# Reshaping a minibinder for a bacterial universal stress protein

The target is a bacterial universal stress protein: MFKHLLVATDGSALSESAAQMAVGLAKENNATVTGIYMVRPFHMTIYSAEMVGYTEDEFLASDRARAEEYLTTVRNIAAHAGVECDTVAASGSHPYEAILDTAKERNCDLIVMASHGHGGIRGLLIGSETQKVLTHSHLPVLVVRPPV

The starting minibinder is: EDYEDYKEAFKKNGFVQVNDVEYEKEDDKETYKFEFEKEDKNGVEYEVGGEMKKFKDDDGEEQMPIAFAVEASDENALFGLLFFIAKLFFLLR

All structures and binding effects here are computed predictions, so experiments might tell a different story.

## The binder's loops and helix face

The first variant swaps binder Asn19 to Tyr and Glu22 to Ala, and it underperforms the starting design in silico. Loop residue 19 merely trades a glancing contact with target Arg122 for one with Ile121. Glu22, on the binder's first strand, forms a salt bridge with target Arg122 that alanine cannot make, which may explain the setback. The starting design remains the running best.

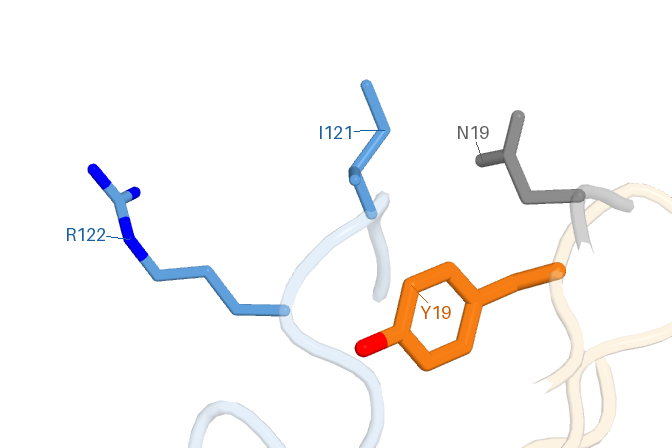
Binder Asn19 to Tyr near target Ile121 and Arg122, with the old side chain in gray, the new one in orange and target residues in blue. Only one of the repeated predictions is pictured each time, with dashes for its possible hydrogen bonds; the text follows the consensus of the predictions, so the two can differ.

Changing binder Pro65 to Lys and Leu78 to Gln is predicted to destabilize the complex severely. The loop proline rests against target His138, while the leucine, on the binder's second helix, meets target Met21, Val144 and Pro146. Both swaps put polar groups where nonpolar ones sat, but the variant has no reliable modelled position, so its new contacts are unknown.

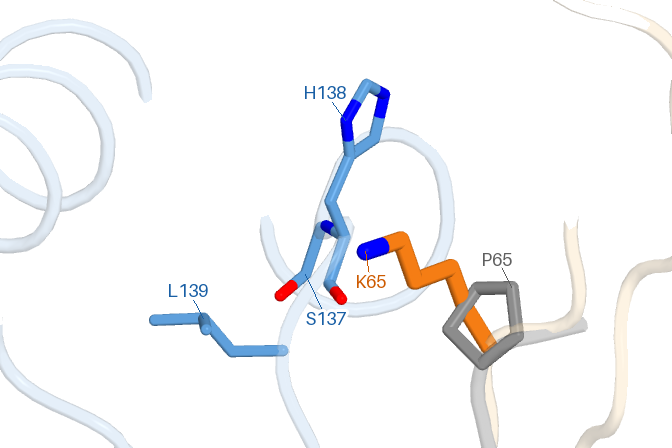
Binder Pro65 to Lys, laid onto the earlier design's pose beside target Ser137, His138 and Leu139.

Next come binder Lys33 to Pro and Phe79 to Ala, a pair expected to hurt badly. On the helix, Phe79 covers target Gln20 and Met21, and alanine keeps neither contact. Position 33 gains closer contact with target Arg122, but proline tends to disrupt strands like the one it occupies. Either lost packing or a strained sheet could be responsible.

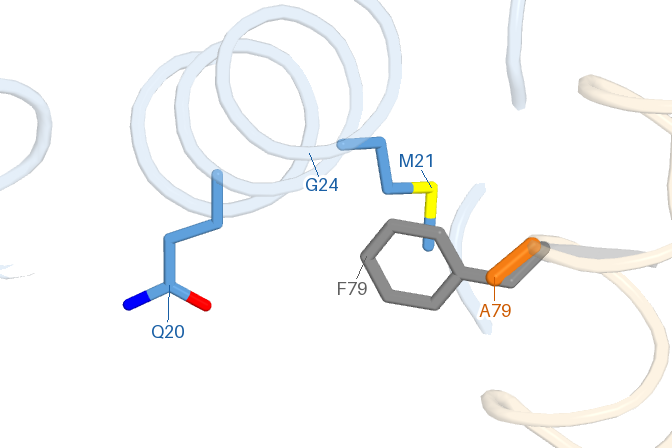
Binder Phe79 to Ala, with target Gln20, Met21 and Gly24.

A variant with binder Asp74 to Tyr and Phe83 to Tyr underperforms by a wide margin in silico. Loop residue Asp74 only grazes target Pro147, whereas Phe83 lies against Gly24, Leu25 and Glu28 on a target helix. An added hydroxyl might fit poorly there, though the variant cannot be placed with enough certainty to check.

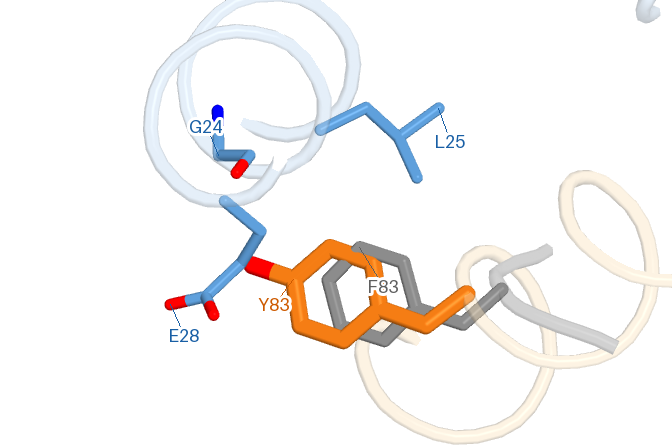
Binder Phe83 to Tyr, with target Gly24, Leu25 and Glu28.

Swapping binder Val21 to Asp and Asp74 to Leu, both in loops, is predicted to be very damaging. Position 21 has no lasting target contact in either form, and leucine brushes target Pro147 much as aspartate does. Binder Leu78 loses touch with target Val144, but the contacts do not explain so large an effect.

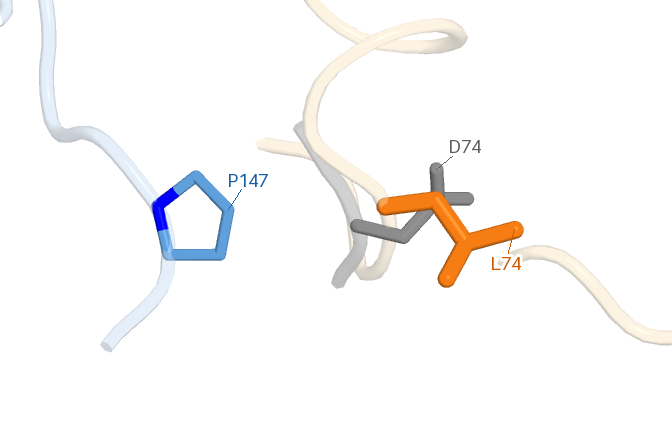
Binder Asp74 to Leu beside target Pro147.

## The paired strands and their neighbors

With binder Glu22 to Asp and Ala67 to Val, the design underperforms in silico. Position 67 lies on the binder's fifth strand, which pairs with a target strand, and valine keeps alanine's contacts with target Leu134 and Val141. The shorter Asp22 loses the salt bridge to target Arg122, and some hydrophobic packing disappears elsewhere. Both variants that remove Glu22 fall behind, hinting that its reach matters in the starting design.

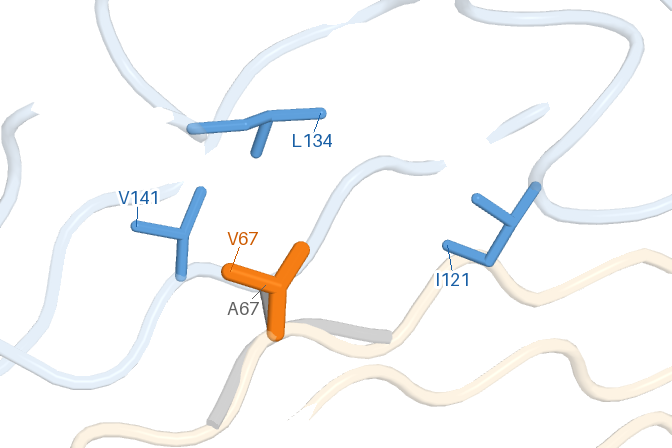
Binder Ala67 to Val among target Ile121, Leu134 and Val141.

Binder Phe68 to Tyr, together with Arg93 to Leu, is expected to hurt a great deal. Phe68 makes backbone hydrogen bonds with target Val141 and Val143, while the terminal Arg93 has no regular partner on the target. No dependable arrangement emerges for the variant. Since tyrosine can make the same backbone bonds, the old contacts leave this result unexplained.

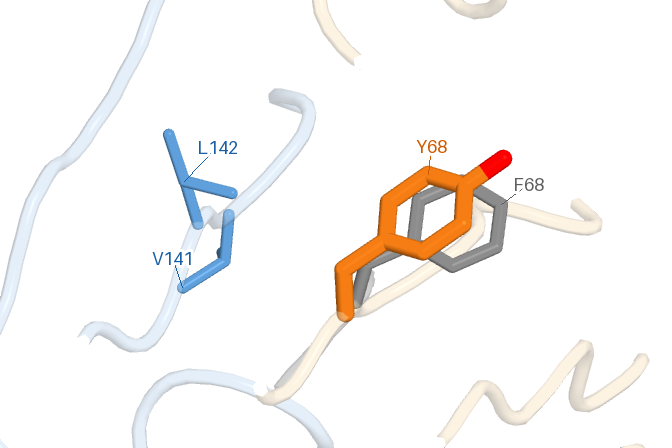
Binder Phe68 to Tyr, with target Val141 and Leu142.

The swaps of binder Ala69 to Trp and Arg93 to Trp are predicted to destabilize the complex greatly. Ala69 tucks its methyl group against target Ile121, Leu124 and Val143, so a bulky indole may not fit. That seems a likelier cause than the chain end, but it remains a guess because the variant's placement is uncertain.

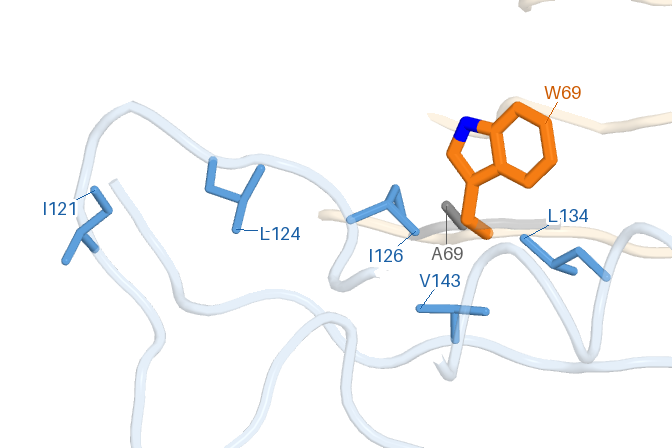
Binder Ala69 to Trp among target Ile121, Leu124, Ile126, Leu134 and Val143.

Another variant takes binder Lys53 to Glu and Asp74 to Met, and it underperforms sharply in silico. Lys53, on the third strand, leans on Thr135 at the end of a target helix, where exposed carbonyl oxygens could disfavor a negative charge. There is no trustworthy pose to confirm this. Every variant replacing binder Asp74 also fares very poorly, so that residue may matter despite its faint contact with target Pro147.

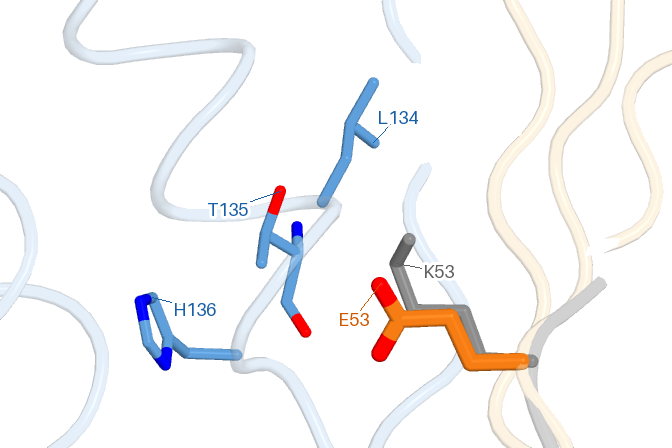
Binder Lys53 to Glu, laid onto the earlier design's pose near target Leu134, Thr135 and His136.

Turning binder Ala69 to Asp and Ser73 to Thr is predicted to be highly damaging. Asp69 keeps contact with target Val143 and gains a salt bridge with Arg145, but gives up Ile121 and Leu124. Binder position 73 just skims target Pro147 either way. The new bridge may not repay the cost of holding a short, charged side chain beside a hydrophobic surface.

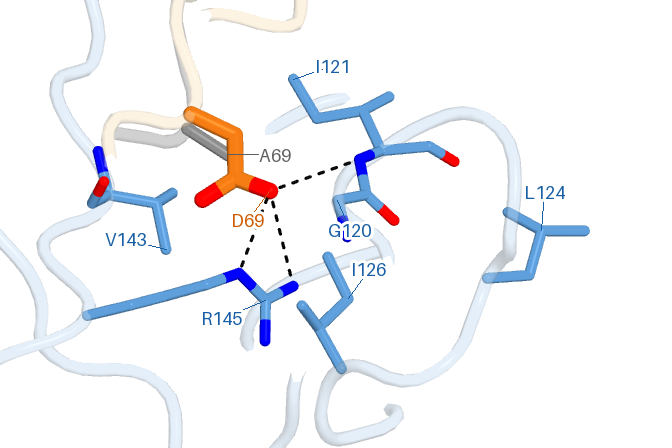
Binder Ala69 to Asp, with target residues including Ile121, Leu124, Val143 and Arg145.

Binder Lys53 to Arg and Glu71 to Ser together are predicted to stabilize the complex. Arg53 still touches target Thr135 and adds hydrogen bonds to the backbone of Leu134, Thr135 and Ser137. Its broad guanidinium group can donate to several carbonyls at once, which plausibly suits this helix end. On the pairing strand, binder Ser71 stays against target Arg145 but gives up the salt bridge, while binder Glu47 picks up target Val148. Neither swap is tested alone, and both enter the new running best.

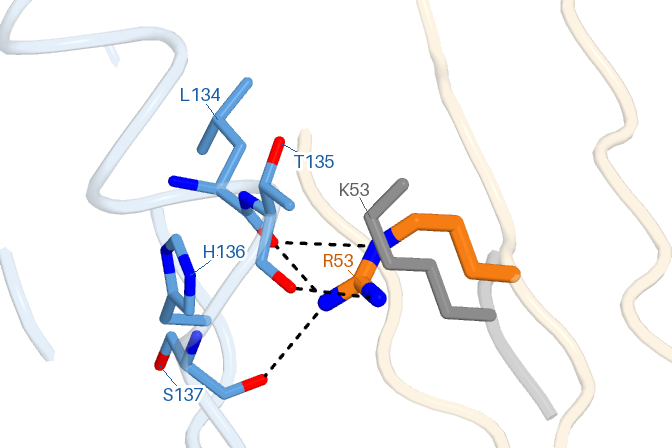
Binder Lys53 to Arg, with target Leu134, Thr135, His136 and Ser137.

## Both faces of the shared sheet

On this background, binder Val70 to Ile with Ala86 to Leu is expected to hurt substantially. Ile70 preserves the backbone bonds to target Val143 and Arg145 and adds contact with Leu142. On the helix, binder Leu86 reaches target Leu25 as well as Phe2. Yet contacts elsewhere with target Met21, Arg145 and Val148 are lost, suggesting that the extra bulk shifts the fit.

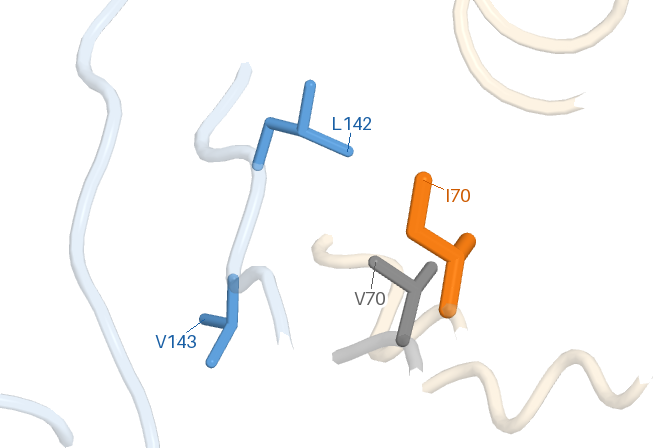
Binder Val70 to Ile beside target Leu142 and Val143.

The variant carrying binder Ala69 to Glu and Phe89 to Tyr outperforms the running best in silico. Glu69 trades target Leu124 for Ile126, stays against Val143 and Arg145, and forms a salt bridge with the latter. Its extra methylene may place the charge better than aspartate does, although the background also differs.

On the helix, binder Tyr89 keeps target Phe2 and Pro140 but loses Leu110 and Leu142. Binder Ala72 also gains a backbone hydrogen bond with target Val148, extending the pairing. The credit cannot be divided between the swaps, and both carry forward.

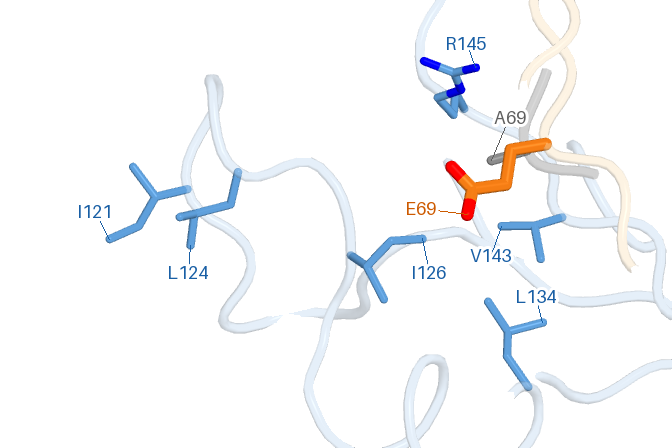
Binder Ala69 to Glu, with target residues including Leu124, Ile126, Val143 and Arg145.

Changing binder Pro65 to Arg and Ala67 to Glu is predicted to be severely damaging. In the running best, Pro65 meets target His138, and Ala67 lightly touches the hydrophobic target residues Leu134 and Val141. The variant finds no convincing pose. Burying a charge could be costly, as could losing proline's stiffness just before the pairing strand.

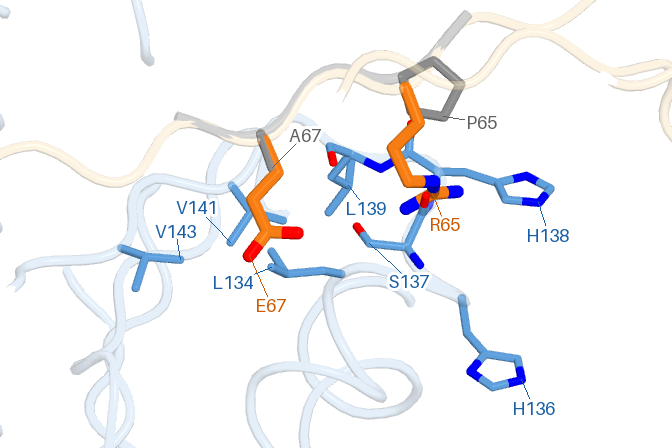
Binder Ala67 to Glu and Pro65 to Arg, laid onto the earlier design's pose near target residues including Leu134, His138 and Val141.

Pairing binder Glu45 to Lys with Val70 to Ile is expected to help, and both swaps join the running best. Position 45, on the third strand, only brushes target Val148 before and after. Ile70 keeps its backbone bonds and moves its side-chain contact from target Val144 to Leu142, while binder Leu82 and Ala86 gain target Leu25. This casts suspicion on Leu86 in the earlier isoleucine variant, though other differences prevent a clean comparison.

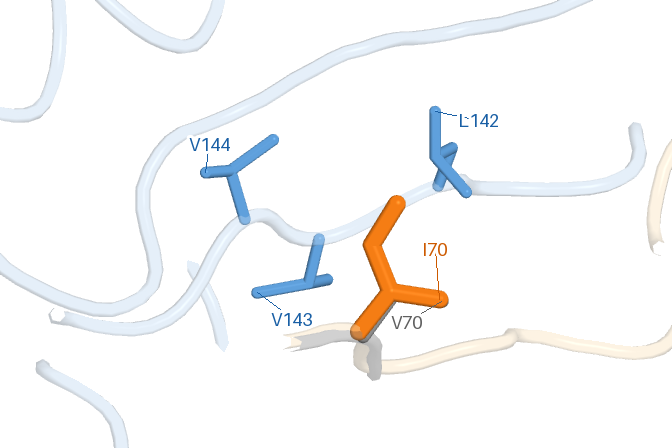
Binder Val70 to Ile, with target Leu142, Val143 and Val144.

Two helix swaps, binder Leu78 to Gln and Phe84 to His, are predicted to destabilize the complex. Gln78 retains contact with target Met21 and adds a hydrogen bond to the backbone of Arg145. Binder position 84 stays out of steady contact. Perhaps the new bond cannot offset making these positions more polar, either at the interface or within the binder's own fold.

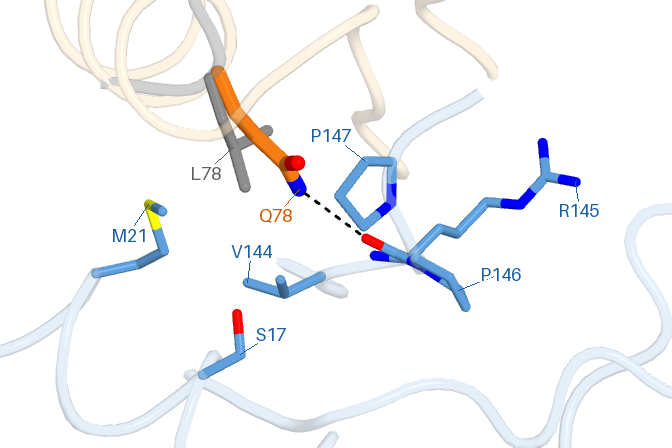
Binder Leu78 to Gln, with target residues including Met21, Val144, Arg145 and Pro146.

Taking binder Glu47 to Pro and Ile70 to Glu gives a variant that underperforms heavily in silico. Glu47 forms a salt bridge with target Arg145 and touches Val148, while binder Ile70 sits against target Leu142. The new contacts cannot be modelled reliably, but a proline within a strand and a charge facing a leucine are both plausible liabilities.

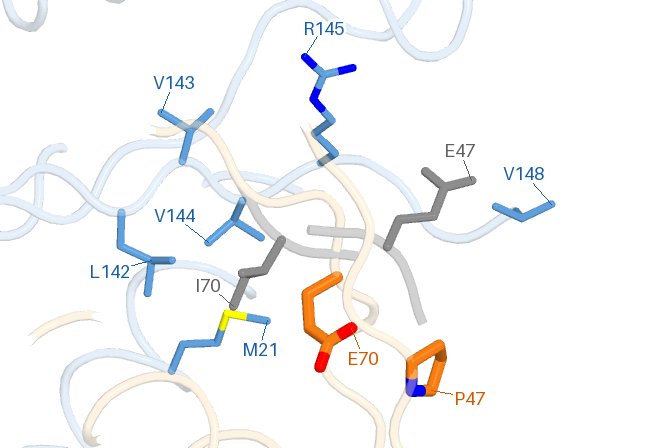
Binder Ile70 to Glu and Glu47 to Pro, with target residues including Met21, Leu142, Arg145 and Val148.

Swapping binder Phe68 to Tyr and Ile70 to Met is expected to hurt. Both positions keep their backbone bonds. Tyr68 gains contact with target Leu142, and Met70 reaches target Met21 as well as Leu142, but binder Arg53 loses its hydrogen bond to target Leu134. The longer side chains may nudge the sheet out of its preferred position.

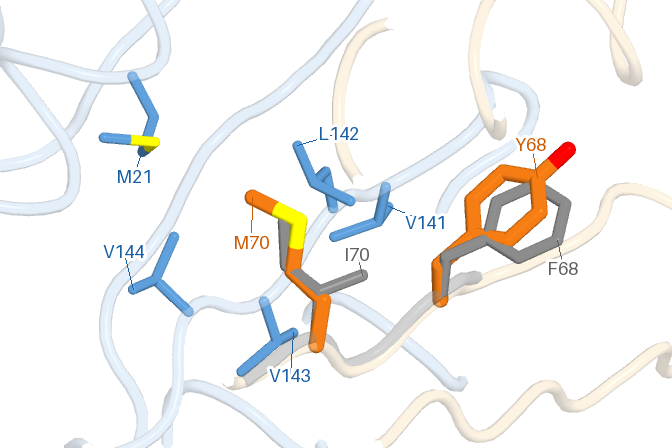
Binder Ile70 to Met and Phe68 to Tyr, with target Met21 and Val141 through Val144.

## What this target wants from a binder

The best design overall carries Glu45 to Lys, Lys53 to Arg, Ala69 to Glu, Val70 to Ile, Glu71 to Ser and Phe89 to Tyr. It far outperforms the starting design in silico, and its interface is predicted with confidence.

Its sequence is: EDYEDYKEAFKKNGFVQVNDVEYEKEDDKETYKFEFEKEDKNGVKYEVGGEMRKFKDDDGEEQMPIAFEISASDENALFGLLFFIAKLYFLLR

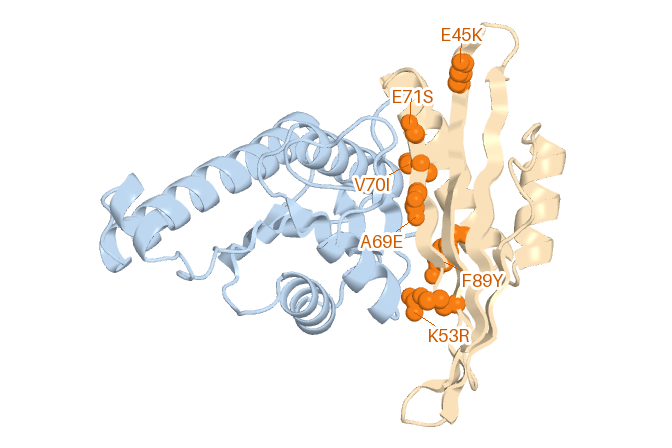
The whole final complex, with the target in pale blue, the binder in pale orange and side chains that differ from the start as orange spheres.

The predictions favor a binder that extends the target's sheet. Binder Ile66, Phe68, Ile70 and Ala72 supply backbone hydrogen bonds along target Val141, Val143, Arg145 and Val148. The preferred strand has a small residue at 67, phenylalanine at 68 and a branched hydrophobic side chain at 70 against target Leu142.

Polar groups appear to need the right reach as well as the right charge. The favored design has arginine at binder position 53 to meet the backbone around target Thr135, and glutamates at 35, 47 and 69 around target Arg145. A small serine at 71 bonds to the backbone of target Pro146 and Val148.

The binder's helix should offer a largely hydrophobic face. Its Leu78, Phe79, Leu82 and Phe83 cover the target helix around Met21 and Leu25, while a small Ala86 and the aromatic Tyr89 and Phe90 gather around target Phe2.

The predictions argue against prolines in the strands, tryptophan or aspartate at binder position 69, acids at 53, 67 or 70, and trimming Phe79 or making Leu78 polar. They also counsel caution in enlarging Ala86 or replacing Pro65 or Asp74. Because every swap comes with a partner, these preferences are inferences, and added contacts alone do not guarantee better predicted binding.